# Variants of a minibinder against a thioesterase

The target was a thioesterase with this sequence: MADHFQVRIAVRGYELDVQGHVNQAVYLQYGEHARWQCFQAAGVTPEVLVAAGCGPVVLETTIRYLKELRSGDEVDVDCRFFWGDGKTFRVEQDYTRVDGTPVAVVTGVAGLMDRQSRRLVPRAAERLREMSSDPSVLGL

The starting design was this 68-residue minibinder: GKIFISEYYDKDYDILIQKFSILKYGYYGYVYEVDYKKDGIKMTRLEYFYDENITLSFEEVKQKILNS

The predicted pose of the binder on its target:
């Protein structure tokens, strides 16, 4: 069984709309948080990225909202990366309430931006593998 | 750095498209945020452009949703 990186997030009161439901934008923030936690767990920290002269950029994100989240809910957000040999890679994230209920799905396309040239790194997976202290966390 | 520019609502398809400028560490560009439904499921799609010379019209963005 493959290990999927995931984080558990507890819904907080200030994240709710007037009806007591988590705002749509907050779902995207949960996804960003999980992706960043995954990168850091792999040793791809802000300091490492600065030293390497690059940083991740999102090109495309799509989210499907399946169920609402409310105060007192906890949600597991995983992070699965799909690598090719080019400048972009895909991400998929399932948001699952701790009772097993699917509540959202994110799919996205990202790349690695070279700060000097301001262009996408041609072989993103290769570059991330070189800078990561534990590439297996990213599936590399 | 996300600054609202404009929006477009298509009442026939119930699609809301919002355009924002992005400016981050020397990057000028745009993001389009699209709220829509597909097969009864509420959806949001974001598409980012890190070059201020590359943009889409609202019609082009709408067609991407309708063709997805």
């Amino acid at each position: 069984m493959a290990d999927h990186f995931q984080v558990r997030i507890a819904v907080r009161g200030y994240e709710l709309d007037v009806q007591g439901h988590v705002n749509q934008a907050v779902y995207l923030q949960y996804g960003e948080h999980a992706r960043w936690q995954c990168f850091q767990a792999a040793g791809v920290t802000p300091e490492v990225l600065v030293a390497a002269g690059c940083g991740p950029v999102v090109l495309e994100t799509t989210i499907r909202y399946l169920k609402e989240l409310r105060s007192g809910d906890e949600v597991d957000v995983d992070c699965r990366f799909f690598w090719g040999d080019g400048k972009t890679f895909r991400v998929e994230q399932d948001y699952t309430r701790v009772d097993g209920t699917p509540v959202a799905v994110v799919t996205g396309v990202a790349g690695l931006m070279d700060r000097q040239s301001r262009r996408l790194v041609p072989r993103a997976a290769e570059r991330l593998r070189e800078m990561s202290s534990d590439p297996s966390v990213l599936g590399l | 750095g996300k600054i609202f520019i404009s929006e477009y609502y298509d009442k026939d398809y119930d699609i809301l498209i919002q355009k924002f400028s992005i400016l981050k560490y020397g990057y000028y560009g745009y993001v389009y945020e699209v709220d829509y439904k597909k097969d009864g499921i509420k959806m949001t799609r974001l598409e980012y452009f890190y070059d201020e010379n590359i943009t889409l019209s609202f019609e082009e963005v709408k067609q991407k949703i309708l063709n997805s």

All structures and binding outcomes described here were computed, and none was measured experimentally.

## G26Y

The first mutant carried G26Y, and its predicted binding worsened greatly relative to the parent, meaning the best design so far. The binder's G26 lay in a loop, grazing target R118. With tyrosine there, the binder could not be placed reliably on the target. Glycine takes up little room and allows backbone angles that other residues resist, so the ring may have crowded the site or strained the loop. The change was dropped.

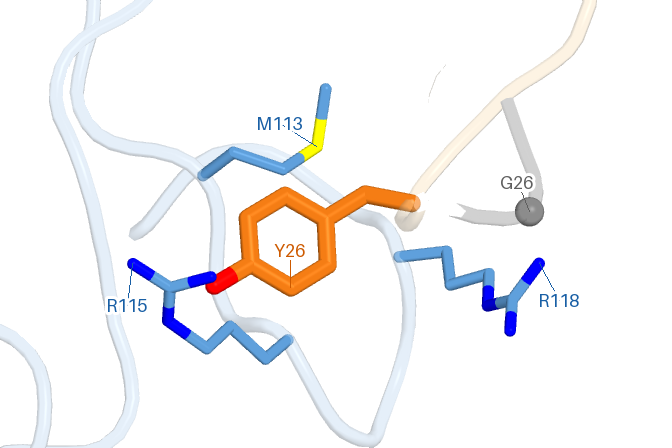
G26Y laid onto the parent's pose near target M113, R115 and R118, with the old side chain gray, the new one orange and target residues blue. Each close-up shows one of several predicted models, with close polar atoms joined by dashes; the text follows the consensus of the predictions, so the two can differ.

## L46H

There was reason to expect that L46H made binding much weaker. In the parent, L46 sat on the binder's fourth strand, rested against target L28 and T61, and shared a backbone hydrogen bond with the latter. The mutant had no dependable bound structure. A polar imidazole was probably a poor substitute for leucine against the target's leucine and threonine methyl groups. L46 was kept.

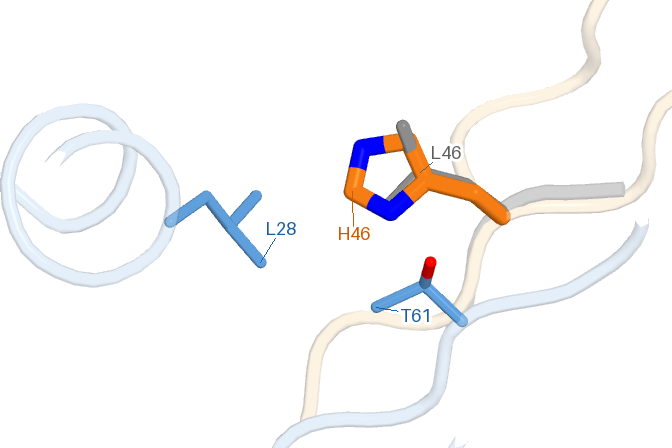
L46H superimposed on the parent's pose, beside target L28 and T61.

## I41K

The computed verdict on I41K was sharply reduced binding. I41, also on the fourth strand, had lain against target R64 and L66, whereas the mutant's position on the target was uncertain. Lysine replaced a branched hydrophobic group with a positive charge near the target's arginine, and either lost packing or repulsion could have been responsible. The parent was retained.

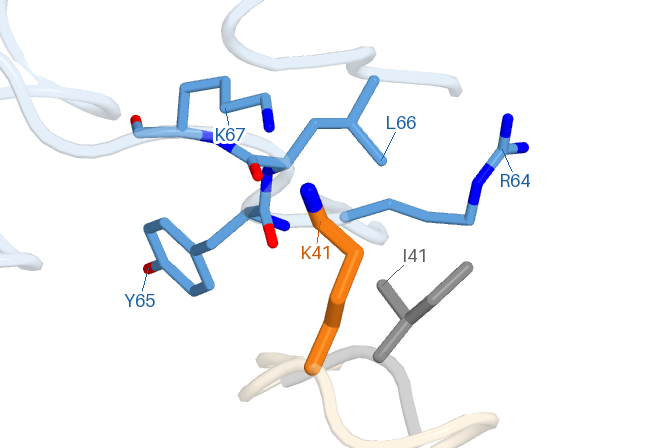
I41K laid onto the parent's pose, with target R64, Y65, L66 and K67.

## V31L

V31L was predicted to make the design a far tighter binder than the parent. Neither valine nor leucine at this third-strand position made lasting contact with the target, although binder K24 gained a contact with target V57. The contacts did little to explain so large an effect. The longer side chain may have improved the binder's internal packing, and with it the presentation of its binding face. This mutant became the parent.

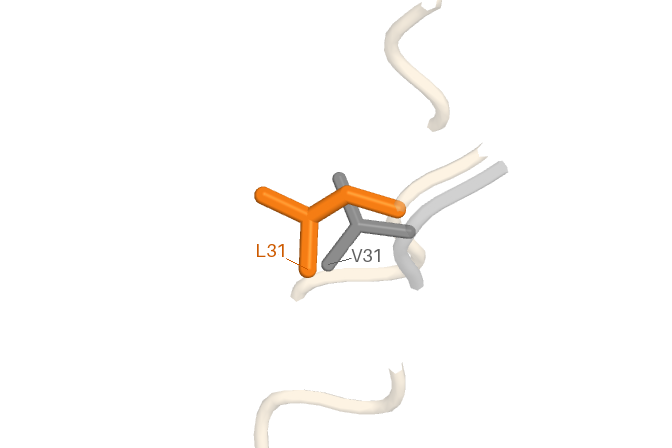
V31L in the binder, with no target residue close enough to be drawn.

## Y27F and K42E

When Y27F and K42E were made together, modelled binding was far poorer. In the parent, Y27 on the third strand hydrogen-bonded to the backbone of target R115 and leaned on target R118. Binder K42, on the fourth strand, met target Y65 through both packing and a backbone hydrogen bond. No credible complex emerged for the mutant, so the loss of the hydroxyl at 27 could not be separated from the charge reversal at 42. Neither change was kept.

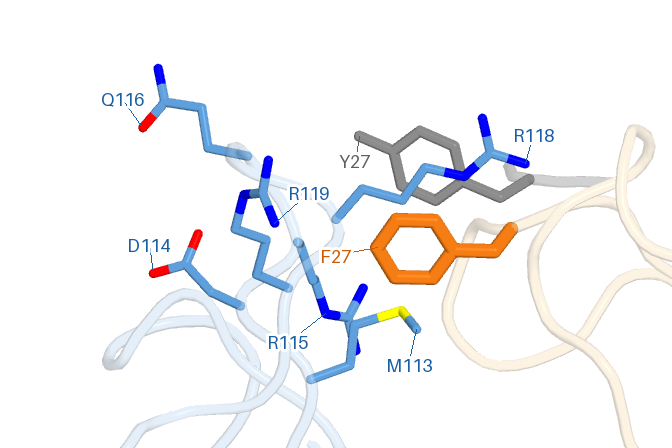
Y27F overlaid on the parent's pose, among target residues including M113, R115 and R118.

## E47Y and Y50F

For the binder carrying E47Y and Y50F, predicted association with the target was favored over that of the parent. On the fourth strand, E47 had only skimmed target L59 and E60, whereas Y47 settled against E60. This added packing and may have relieved repulsion between the acidic side chains.

The binder's loop residue Y50 had contacted target V57, V58, L59 and M113 and hydrogen-bonded to the V58 backbone. F50 kept L59 and M113, and its own backbone bonded to target R118. Binder Y25 took over the bond to V58, giving up target G55 and P56. Binder R45 gained packing and a hydrogen bond with target T62, while binder K24 left target V57. Neither change could be credited alone, and both were carried forward in the new parent.

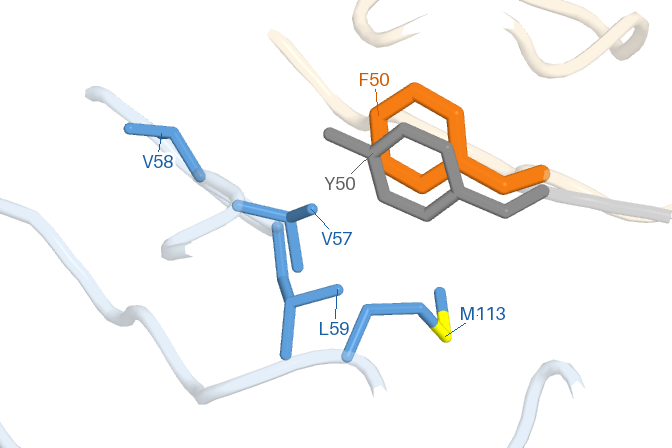
Y50F beside target V57, V58, L59 and M113.

## Y28L and L56M

The next mutant combined Y28L and L56M, and its predicted binding held. Y28, on the third strand, had only brushed target R118, and leucine there made no persistent contact. Binder loop position 56 had no stable target contact before or after. Binder F50 picked up target V57 without evident benefit. Both changed positions appeared peripheral, and the parent stayed as it was.

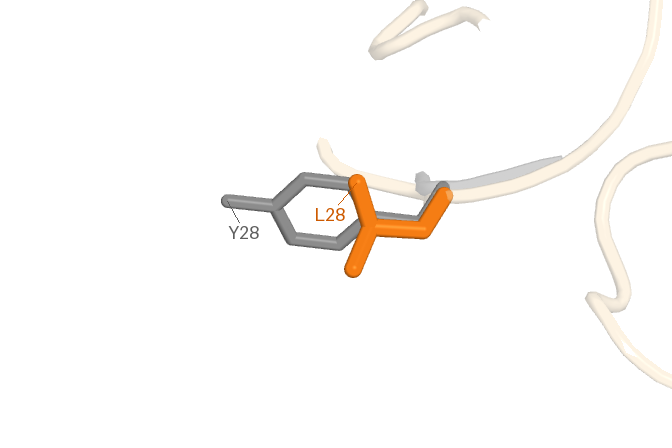
Y28L in the binder, with no target residue near enough to show.

## Y47L and F50M

There was reason to expect that Y47L with F50M made binding weaker. L47 still lay against target E60, as the tyrosine had, but binder R45 lost its packing there. M50 gave up the phenylalanine's contacts with target L59 and M113 and the hydrogen bond to target R118, and only grazed V58 and R118. A flat, rigid ring may have suited this hydrophobic patch better than a flexible chain, though a contribution from Y47L could not be excluded. Both changes were discarded.

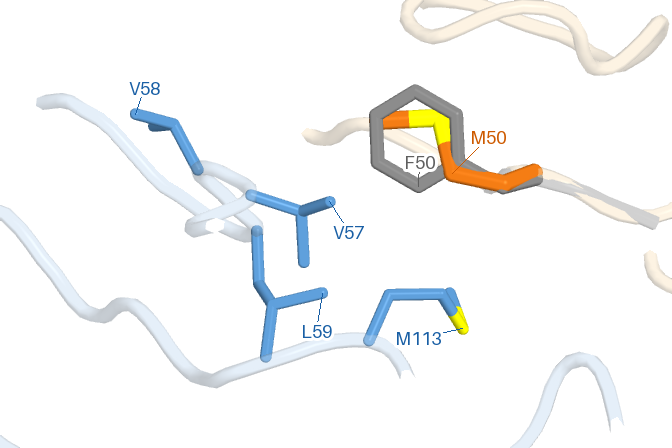
F50M with target V57, V58, L59 and M113.

## Y25M and K42V

The computed verdict on Y25M with K42V was greatly reduced binding. The binder's loop residue Y25 had covered target V57 and hydrogen-bonded to the backbone of target V58, but M25 held no lasting contact. V42 preserved both the packing and the backbone bond with target Y65. Binder Y27 came away from target M113 and R118, while binder Y28 and F50 gained contacts with target R118 and V57, respectively. The pattern pointed toward loss of the ring at 25, although the changes were not tested separately. The parent was retained.

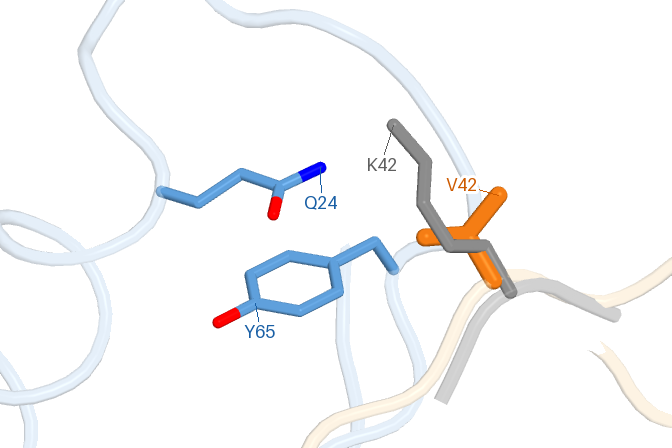
K42V next to target Q24 and Y65.

## L46S and Y47R

L46S and Y47R together were predicted to make a far looser binder, and the modelled pose shifted. Position 46 lost target L28 and T61, including the backbone bond, and serine merely brushed target H4. Position 47 left target E60, and the arginine instead formed salt bridges with target D3 and D134, backbone bonds with H4 and Q6, and a contact with V137.

Binder Y27, T44 and R45 also lost their packing against target M113, Y65 and E60, respectively. Removing the leucine may have unseated the strand, or arginine may have favored another acidic patch. The new contacts evidently did not compensate, and neither change was kept.

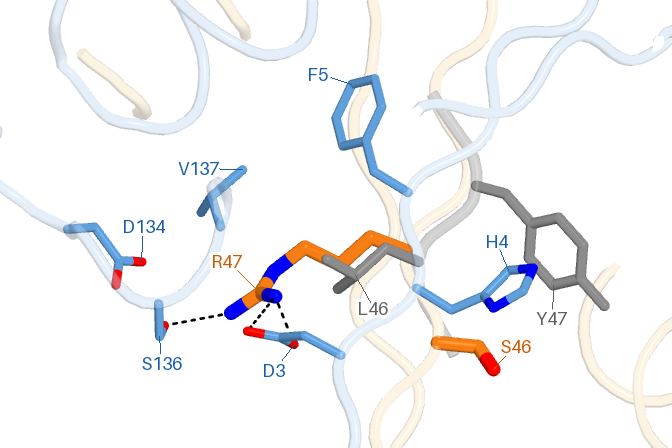
Y47R and L46S with the old binder laid onto the new pose, near target residues including D3, H4, D134 and V137.

## Y28P

When Y28P was made, modelled binding was comparable to the parent's. Proline, like tyrosine, made only glancing contact with target R118, and binder F50 gained target V57. Proline often disrupts strands because it lacks a backbone NH, but this position seemed to tolerate it. The change was not carried forward.

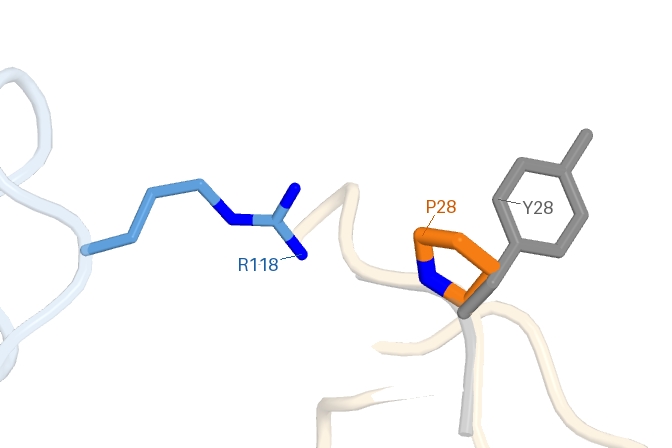
Y28P near target R118.

## L56M

For the binder carrying L56M alone, predicted association was on par with that of the parent. Neither side chain engaged the target from this loop, and the only new contact was between binder F50 and target V57. The result fitted a conservative hydrophobic swap outside the interface. L56 stayed.

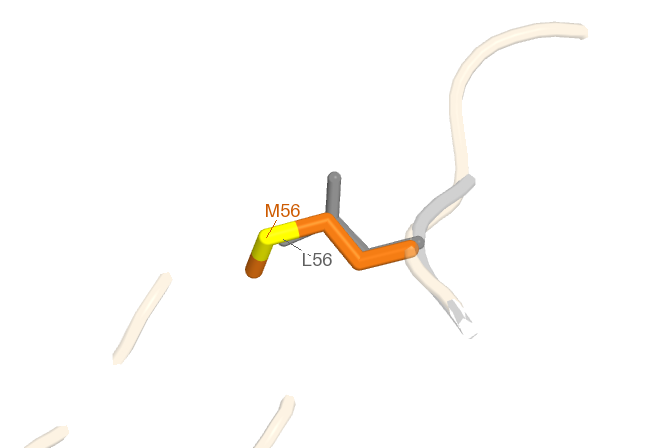
L56M in the binder, with no target residue within drawing range.

## T44I

With T44I, predicted binding held. This fourth-strand position kept its backbone bond to target I63 and its contact with target Y65. Isoleucine, which is beta-branched like threonine but more hydrophobic, added packing against I63, while binder L46 lost touch with target L28. The gain and the loss may have offset each other. The parent was unchanged.

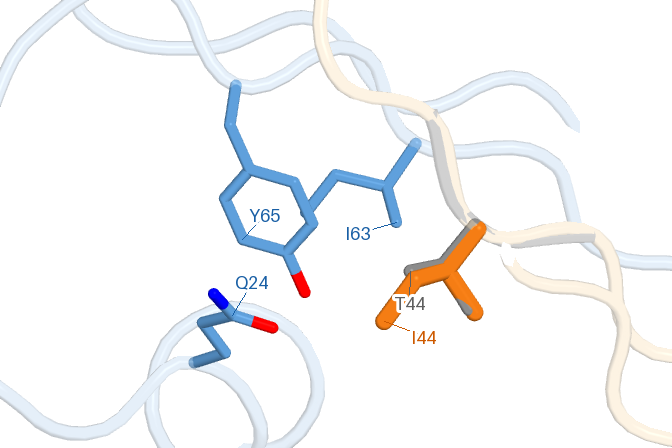
T44I among target Q24, I63 and Y65.

## Y25F

There was reason to expect that Y25F made binding neither stronger nor weaker. Without the hydroxyl, the hydrogen bond to the backbone of target V58 disappeared, but the ring stayed on target V57 and also reached G55, M113 and R115. Binder F50 gained contact with V57 too. Set beside the mutant containing Y25M, this suggested that the aromatic ring mattered more than its hydroxyl. Y25 was kept.

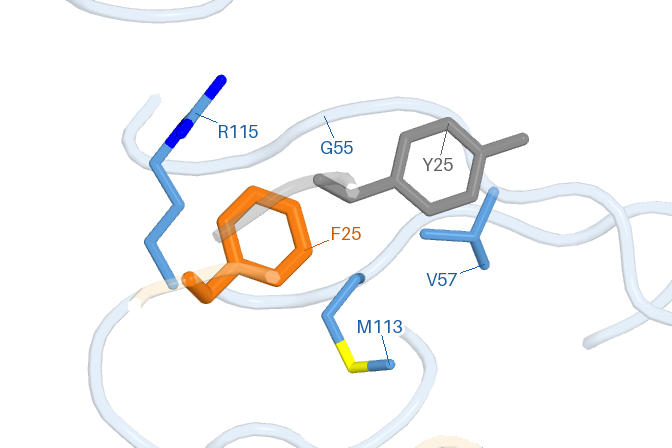
Y25F with the old binder laid onto the new pose, beside target G55, V57, M113 and R115.

## T44M and Y48H

The computed verdict on T44M with Y48H was essentially unchanged binding. M44 kept the backbone bond to target I63 but lost the threonine's contact with target Y65. H48, further along the fourth strand, kept the tyrosine's backbone bond and packing with target L59 but no longer reached target V58. Binder Y25 lost its bond to V58, and binder F50 gained target V57. Backbone pairing may have counted for more than side-chain identity at 44 and 48. Neither change was adopted.

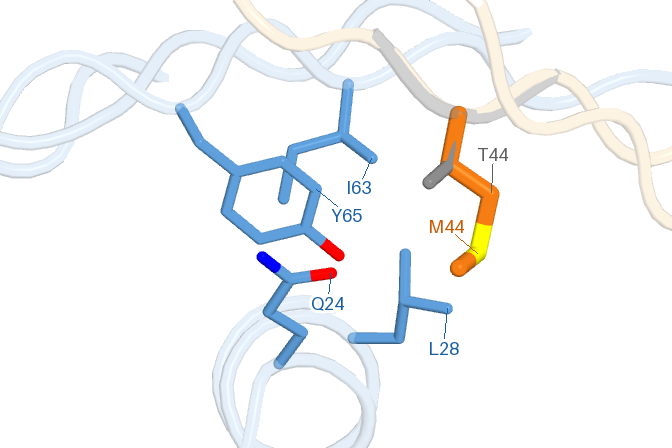
T44M with target Q24, L28, I63 and Y65.

## K42N

K42N was predicted to leave the binder neither tighter nor looser than the parent. Asparagine reproduced the lysine's backbone bond and packing with target Y65, which suggested that a positive charge was not needed here. The change was not carried forward.

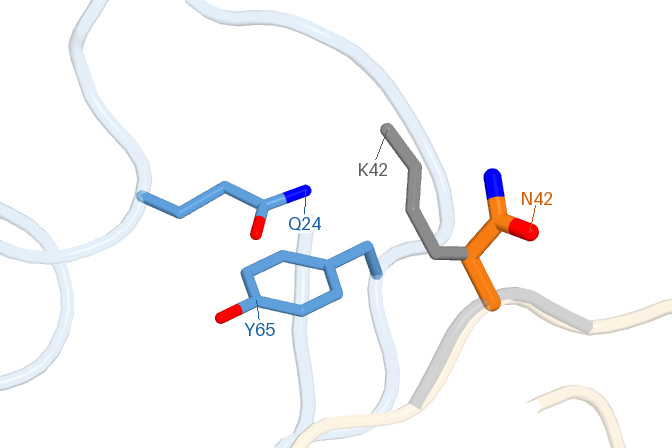
K42N beside target Q24 and Y65.

## The final design and what the target favored

The best design overall carried V31L, E47Y and Y50F. Its interface was modelled with confidence, and it was predicted to bind far better than the starting design.

Its sequence was: GKIFISEYYDKDYDILIQKFSILKYGYYGYLYEVDYKKDGIKMTRLYYFFDENITLSFEEVKQKILNS

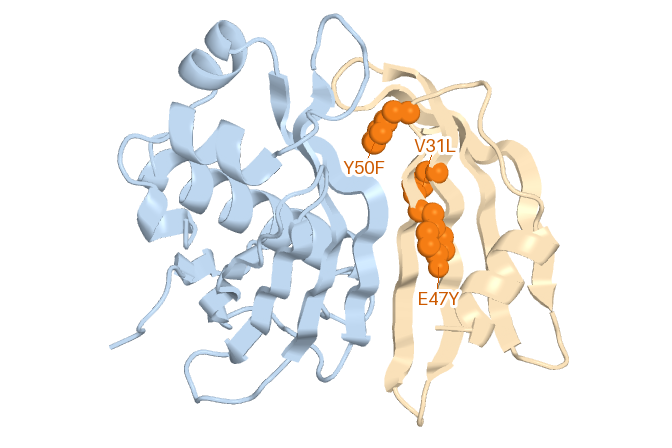
The whole final complex, with the target pale blue, the binder pale orange and the side chains that differ from the start as orange spheres.

The predictions favored a binder strand paired with a target strand, with backbone hydrogen bonds from binder positions 42, 44, 46 and 48 to target Y65, I63, T61 and L59, respectively. Along it, they favored hydrophobic side chains at 41, against target R64 and L66, and at 46, against target L28 and T61. Binder M43 lay against target R64, and binder R45 formed a salt bridge with target E60 and a hydrogen bond with T62, though neither position was varied. Tyrosine at 47 also met target E60, but was introduced only together with phenylalanine at 50.

Around target V57, L59, M113 and R118, the predictions favored aromatic rings at binder positions 25, 27 and 50, although the evidence came mostly from paired changes. They also strongly favored leucine over valine at 31, which had no lasting target contact. There was latitude at 28, 44 and 56, and room for phenylalanine at 25, asparagine at 42 and histidine at 48.

The changes to avoid, by these predictions, were a bulky residue in place of the binder's G26, a positive charge at 41 and a polar side chain at 46. The pairs Y27F with K42E, Y47L with F50M, Y25M with K42V, and L46S with Y47R were also disfavored.